Researcher: The target is an archaeal GIY-YIG domain-containing protein: MMNQLKFDLNYKWASVLREEEDNYLFPQKISQFMKDNYRSPQIYRWNIFENKLNDEKIVYIGEAQIFCPTRLQGYIKPGPSQYTNIRINKEFEEFIKKGYSVALEILDFEQLTLNELKITKKELHNKFLRKFVENLMLFLSRHEGYHLLNK

The starting minibinder is: MKNVELEFTSLTVYLVDDGILLEGYSPELGMNAYLYFNEDESEYEPEGKFDSVEEVIEYILKKIKEEEQ

Here is the predicted structure of the unmutated complex.
Amino acid sequence: MMNQLKFDLNYKWASVLREEEDNYLFPQKISQFMKDNYRSPQIYRWNIFENKLNDEKIVYIGEAQIFCPTRLQGYIKPGPSQYTNIRINKEFEEFIKKGYSVALEILDFEQLTLNELKITKKELHNKFLRKFVENLMLFLSRHEGYHLLNK
Amino acid sequence: MKNVELEFTSLTVYLVDDGILLEGYSPELGMNAYLYFNEDESEYEPEGKFDSVEEVIEYILKKIKEEEQ
């Protein structure tokens, strides 16, 4: 009985907020507000945009068990052995030099259903499920025509 | 909020290193889908096939339980 595997997901990419700000824009230092509100496991997205002639959808999607401060600090100031973070930081710097903005978003969803299996944000503490959700978001983003900086 | 409902037809699900590879057709997307549900972006050689969707769900539950320990 290998005929039906059904996915049902209702979600959005929600802007990460700083104290008294609308969006978290890279590069920023990490405030106590950020540490208090974004420590939990997350699926996150860097959204790269410009209001001029280029309307390409450019994103990077990642996951972290401890998003803030640990994962986020790696994007702000990568350590010398964090090769992926160094590459992505350099790409972001180049986009910023060209006049793009780099904003941070979090995957907000109540439930992902896979047949009878139910996955909520609480289950993102489990690495297998967190990677599964990340890969699903990558797949959906590729289908929607996003240019992914993920390699 | 964006609502996504996917049902795959002509489904084959492979066991790969530390995960699964789903190969099927999505009527909702009007295209063939190749989904890796594992840690790595690397291509893997399939180690076997699942015989049923029930086995796929059981494998996912097993992986969840292993990580909780």
């Amino acid at each position: 009985m290998m005929n039906q595997l059904k996915f049902d997901l209702n979600y959005k990419w929600a802007s990460v907020l700083r104290e008294e700000e609308d969006n978290y824009l890279f590069p920023q230092k990490i405030s106590q507000f950020m540490k208090d509100n974004y420590r939990s496991p997350q699926i996150y997205r860097w959204n790269i945009f410009e209001n001029k002639l280029n309307d390409e959808k450019i994103v990077y999607i990642g996951e972290a068990q401890i998003f803030c401060p640990t994962r986020l600090q790696g994007y702000i100031k990568p350590g010398p052995s964090q090769y992926t973070n160094i590459r992505i930081n350099k790409e972001f710097e180049e986009f910023i030099k060209k006049g793009y903005s780099v904003a941070l978003e979090i995957l907000d969803f109540e439930q992902l259903t896979l047949n009878e299996l139910k996955i909520t944000k609480k289950e993102l503490h489990n690495k297998f499920l967190r990677k599964f959700v990340e890969n699903l978001m990558l797949f959906l983003s590729r289908h929607e025509g996003y240019h992914l900086l993920n390699k | 909020m964006k609502n996504v409902e996917l049902e795959f037809t002509s489904l084959t699900v492979y066991l790969v290193d530390d995960g699964i590879l789903l190969e099927g057709y999505s009527p909702e997307l009007g295209m063939n889908a190749y989904l890796y549900f594992n840690e790595d972006e690397s291509e893997y050689e399939p180690e076997g096939k699942f015989d049923s969707v029930e086995e796929v769900i059981e494998y996912i539950l097993k992986k969840i339980k292993e990580e909780e320990q």

Modeller: All structures and binding outcomes here are computed, not measured.

Researcher: The first trial changes binder Leu6 to Ile, Asp18 to Gly and Glu68 to Lys. Is predicted binding tighter or looser?

Modeller: Neither, really, so the start remains the working design. Binder Ile6 keeps the backbone hydrogen bond to target Phe7, which needs no particular side chain. The other two positions have little or no target contact.

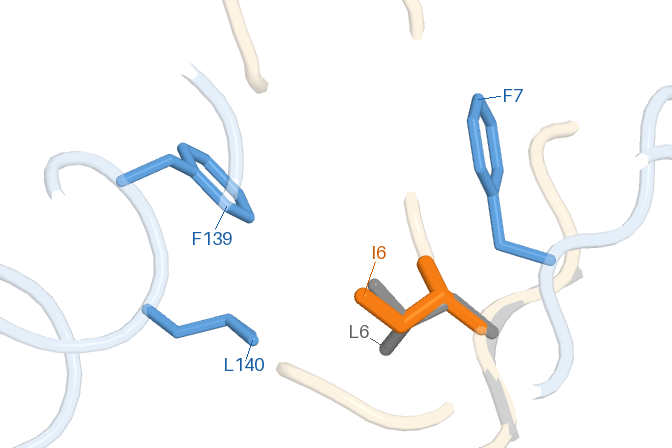
Binder Leu6 to Ile is shown near target Phe7, Phe139 and Leu140, with the old side chain gray, the new orange and target residues blue. Dashes in these pictures mark polar contacts in a single prediction; the text follows the consensus of the predictions, so the two can differ.

Researcher: With Leu6 to Arg, Thr12 to Met and Ala33 to Ile, does the binder become less sticky?

Modeller: Yes, far less by prediction, so these are dropped. No reliable pose emerges to explain it. Binder Arg6 may put a charge among the target's hydrophobic side chains, but this trial doesn't isolate it.

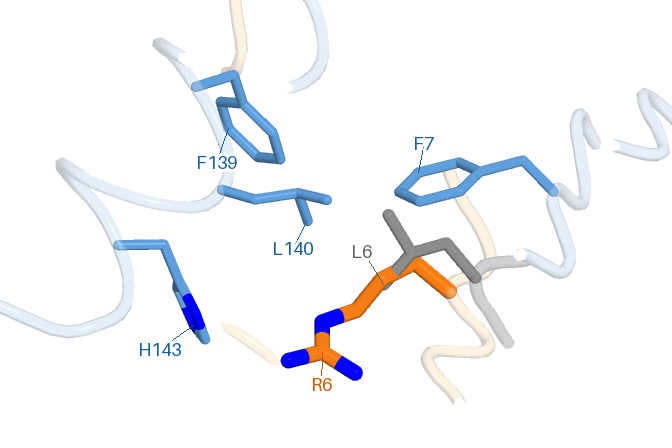
Binder Leu6 to Arg is shown with target Phe7, Phe139, Leu140 and His143.

Researcher: Do binder Ala33 to Ile and Asp51 to Asn cost us any binding?

Modeller: No cost; predicted binding holds, and the working design stays. Binder Ile33 rests against target Phe139 as alanine does, and position 51 remains peripheral. Binder Glu41 gains a salt bridge to target Lys131, while packing against target Met2 is lost.

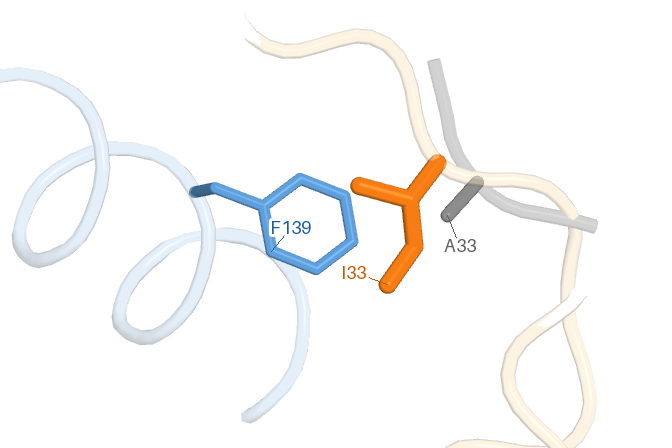
Binder Ala33 to Ile is shown with target Phe139.

Researcher: Is the effect of binder Phe37 to His and Val53 to Asn on affinity positive, negative or null?

Modeller: Negative in the prediction, so neither is kept. Binder Asn53, on the helix, hydrogen-bonds to the backbone of target Gln4, but strand position 37 loses its packing against target Phe132. Polar histidine may suit that aromatic surface poorly.

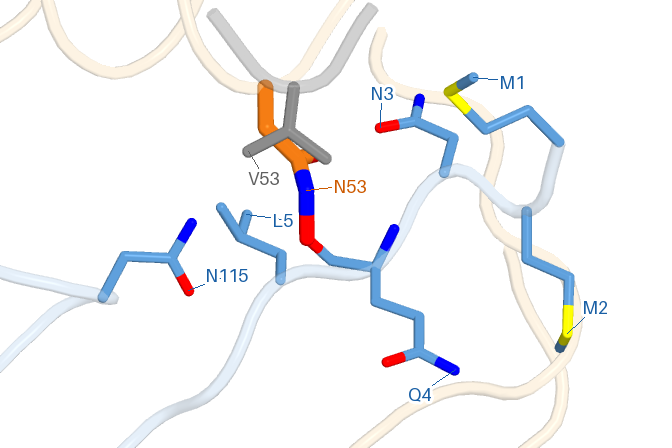
Binder Val53 to Asn is shown with target Met2, Asn3, Gln4 and Leu5.

Researcher: I only have budget for improvements. Does the binder with Lys2 to Tyr, Leu6 to Phe and Glu39 to Asp qualify?

Modeller: It doesn't; computed binding is about flat. Binder Phe6 adds packing against target Phe7, Leu136 and Phe139, and binder Asp39 keeps the salt bridge to target Lys127. Binder Tyr2, however, forfeits the bridge to target Glu144, so gains and losses may cancel.

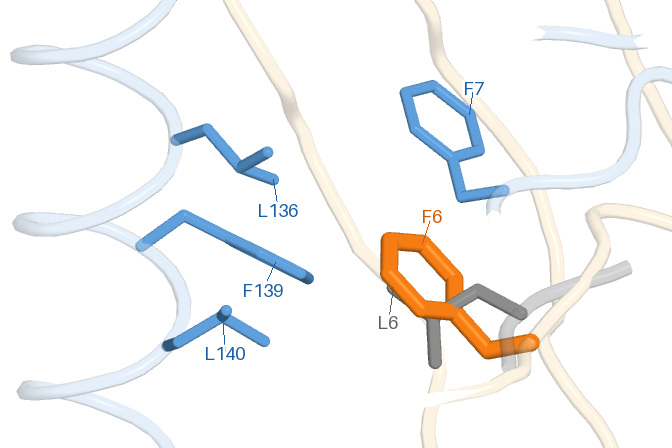
Binder Leu6 to Phe is shown with target Phe7, Leu136, Phe139 and Leu140.

Researcher: Do binder Asn3 to Arg, Glu5 to Ile and Phe37 to Leu leave binding unchanged?

Modeller: No, predicted binding goes up, and this becomes the working design. On the binder's first strand, Arg3 turns a glancing contact into a salt bridge with target Asp8. Binder Ile5 removes a negative charge near that same aspartate and lies against target Lys6. Binder Leu37 meets target Phe7 as well as Phe132. Better charge matching plausibly helps, though no single replacement can take the credit.

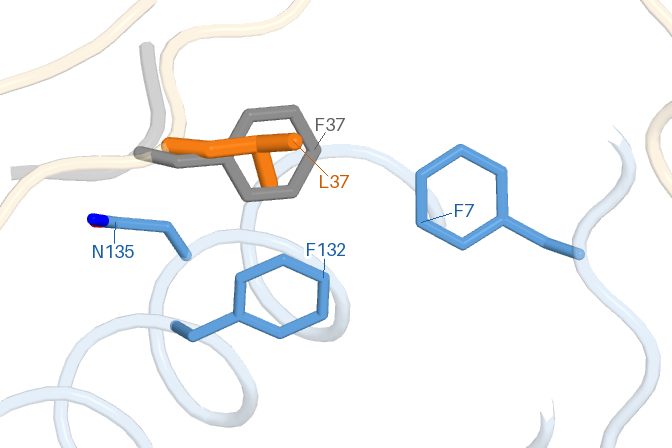
Binder Phe37 to Leu is shown with target Phe7, Phe132 and Asn135.

Researcher: Tighter or looser after binder Glu39 to Ser, Val53 to Arg and Glu67 to Val?

Modeller: Much looser by prediction, so the working design stands. There, binder Val53 nestles against target Met2, Asn3 and Leu5, and binder Glu67 against target Asn126 and Lys127. Bulky arginine might disrupt the first patch, and valine removes a complementary charge from the second, but there is no dependable pose to check.

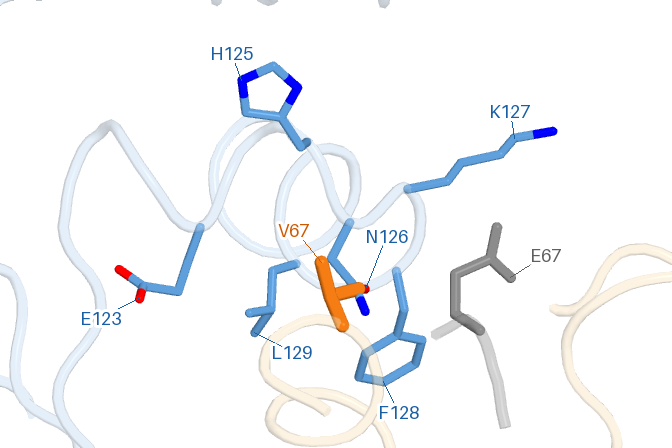
Binder Glu67 to Val is overlaid on the earlier design's pose, near target Asn126, Lys127 and Phe128.

Researcher: With Leu6 to Asp, Leu37 to Gln and Val53 to Ala, is the binder less sticky?

Modeller: Yes, it is predicted to be far less sticky, and is set aside. Binder position 6 loses target Phe7 and Phe139, and binder position 37 loses target Phe7 and Phe132. Backbone pairing along the first strand also breaks. Putting polar groups against these aromatic rings is the likely cause.

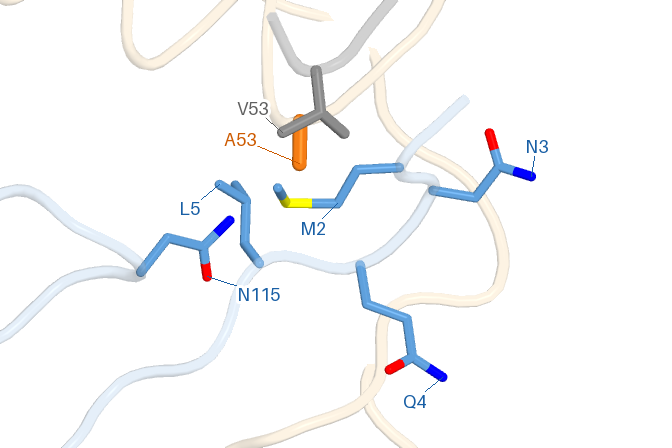
Binder Val53 to Ala is shown with target Met2, Gln4 and Leu5.

Researcher: Do binder Lys2 to Ile and Phe8 to Leu cost us anything?

Modeller: Yes, modelled binding falls, so both are dropped. Both positions keep their backbone hydrogen bonds, but binder Ile2 cannot form the salt bridge to target Glu144. The smaller Leu8, in a binder loop, may also cover target Phe7 less well.

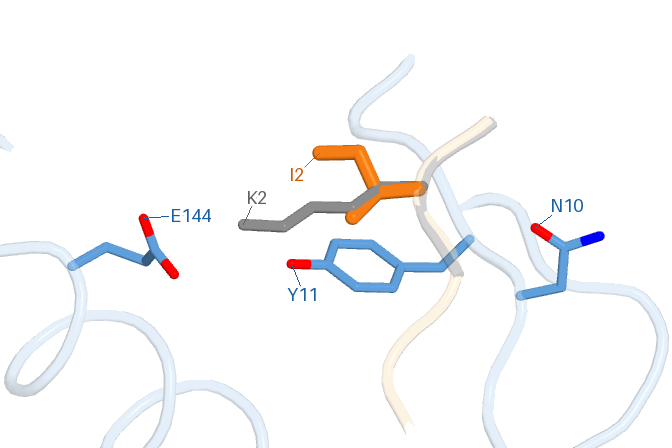
Binder Lys2 to Ile is shown with target Asn10, Tyr11 and Glu144.

Researcher: Is the effect of binder Tyr36 to Ile and Lys63 to Glu positive, negative or null?

Modeller: Negative for predicted affinity; the working design stays. Binder Ile36 gains a backbone hydrogen bond to target Asn135. On the helix, binder Glu63 still touches target Phe128 and bonds to target Asn126, while binder Ile64 loses its bond there. These contacts don't explain the decline.

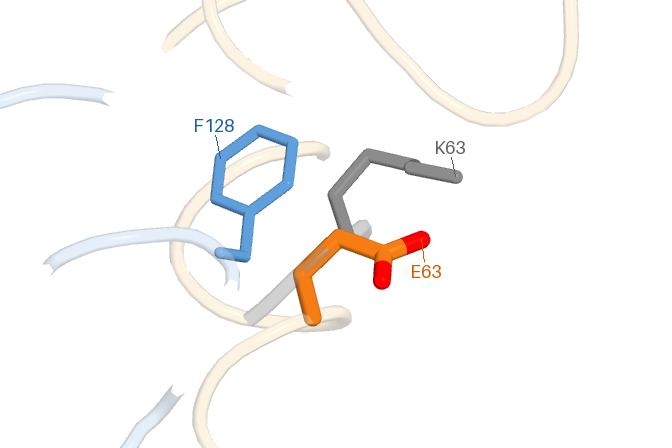
Binder Lys63 to Glu is shown with target Phe128.

Researcher: Do binder Val4 to Gln and Glu67 to Gln qualify for my improvements-only budget?

Modeller: They don't; expected binding is essentially flat. Binder Gln4 preserves both backbone pairing with target Leu9 and contact with target Leu140. Binder Gln67 stays against target Asn126 and trades packing against target Lys127 for a hydrogen bond to its backbone.

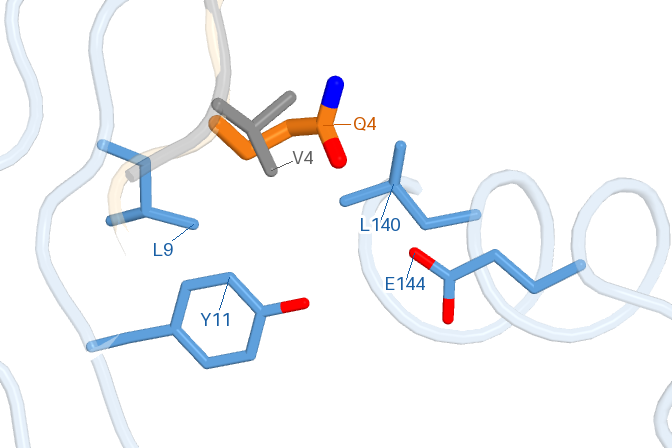
Binder Val4 to Gln is shown with target Leu9, Tyr11, Leu140 and Glu144.

Researcher: Do binder Ala33 to Ile and Glu41 to Gly leave binding unchanged?

Modeller: No, computed binding rises, and both enter the working design. Binder Ile33 offers target Phe139 more hydrophobic surface, while loop position 41 has no stable contact before or after. Ile33 brings no gain in its earlier pairing with Asn51, so glycine's flexibility or the changed background may matter.

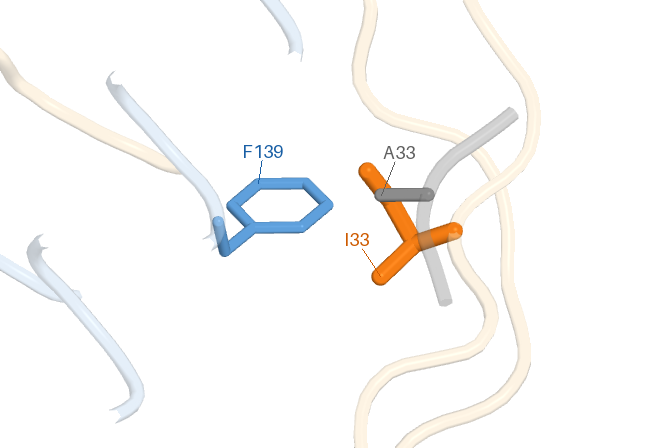
Binder Ala33 to Ile is shown beside target Phe139.

Researcher: Tighter or looser after binder Glu7 to Ile, Ser42 to Lys and Glu68 to Ser?

Modeller: Far looser in the prediction, so none is kept. Binder Ile7 still touches target Lys6 and adds target Gln4, but lacks a charge to complement the lysine. The other two replacements make no lasting contact. Elsewhere, some contacts with target Met2 and Asn3 disappear.

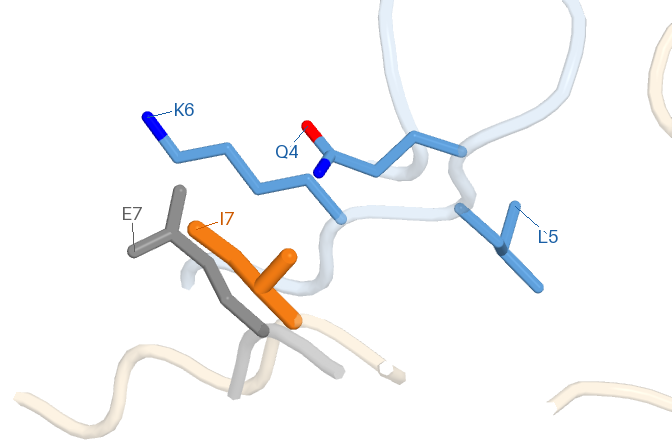
Binder Glu7 to Ile is shown with target Gln4, Leu5 and Lys6.

Researcher: With Tyr34 to Arg and Asp51 to Asn, does the binder become less sticky?

Modeller: No, it is predicted to be about equally sticky, and the working design stays. Before and after, binder position 34 has no persistent target contact, and position 51 only grazes target Met2.

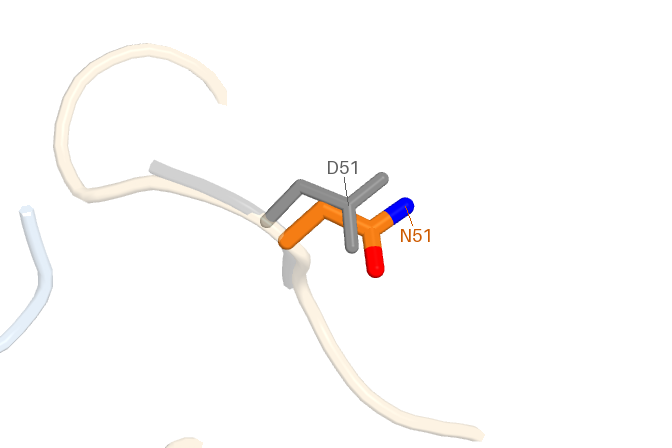
Binder Asp51 to Asn is shown, with no target residue close enough to draw.

Researcher: Do binder Glu7 to Ile and Glu68 to Ser, on their own, cost us binding?

Modeller: Yes, the predicted loss is large even without Ser42 to Lys, and both are rejected. Binder Ile7 again meets target Gln4 and Lys6, while binder Ser68 loses a faint contact with target Asn126. Since position 68 tolerates lysine in the first trial, losing binder Glu7 is the likelier cause, though it isn't isolated.

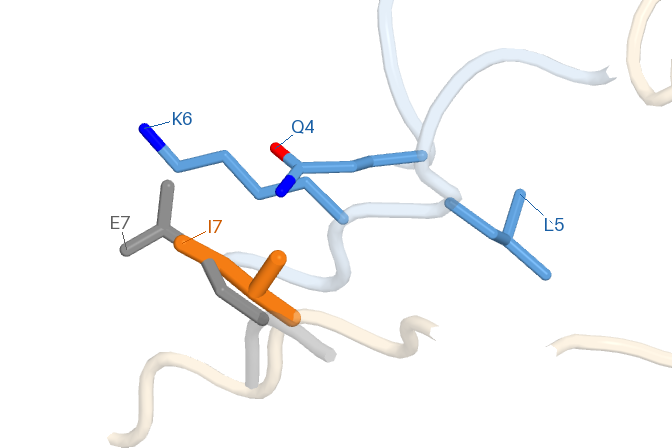
Binder Glu7 to Ile is shown beside target Gln4, Leu5 and Lys6.

Researcher: Is the effect of binder Met31 to Lys and Ile57 to Lys positive, negative or null?

Modeller: Strongly negative by prediction, so neither is kept. In the working design, binder Met31 lies against target His143, and binder Ile57 against target Leu114 and Glu116. Lysines may spoil that packing or the binder's fold, but no trustworthy pose is available to tell.

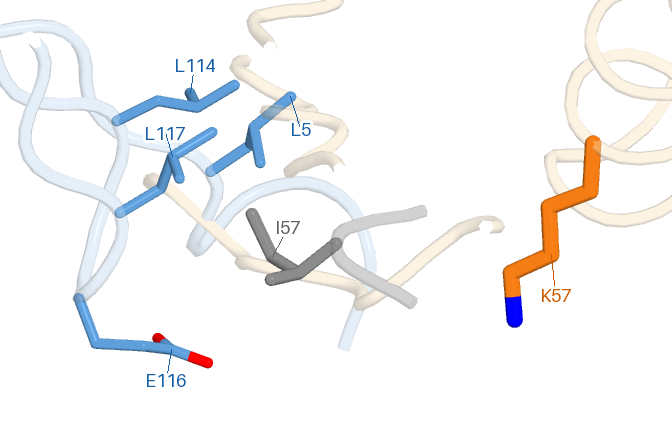
Binder Ile57 to Lys is overlaid on the earlier design's pose, near target Leu5, Leu114, Glu116 and Leu117.

Researcher: Which design comes out best overall?

Modeller: The binder carrying Asn3 to Arg, Glu5 to Ile, Ala33 to Ile, Phe37 to Leu and Glu41 to Gly. It is predicted to bind far better than the start, with a confidently modelled interface: MKRVILEFTSLTVYLVDDGILLEGYSPELGMNIYLYLNEDGSEYEPEGKFDSVEEVIEYILKKIKEEEQ

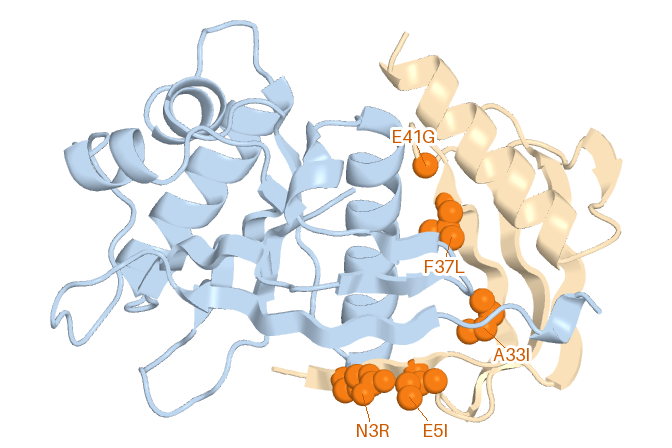
The final complex shows the target in pale blue and the binder in pale orange, with side chains that differ from the start as orange spheres.

Researcher: What does this target want from a binder?

Modeller: The predictions favor a strand whose positions 2, 4 and 6 pair with the backbone of target Tyr11, Leu9 and Phe7. Complementary charges flank it: binder Lys2, Arg3 and Glu7 meet target Glu144, Asp8 and Lys6, with binder position 5 uncharged.

They also favor hydrophobic side chains at binder positions 6, 8, 33 and 37, covering target Phe7, Phe132 and Phe139. Binder Met31, Val53 and Ile57 appear best left nonpolar too. Avoid charged or polar replacements at these packing sites, an acid beside target Asp8, and removal of binder Glu7. Because the replacements come in groups, each preference remains an inference.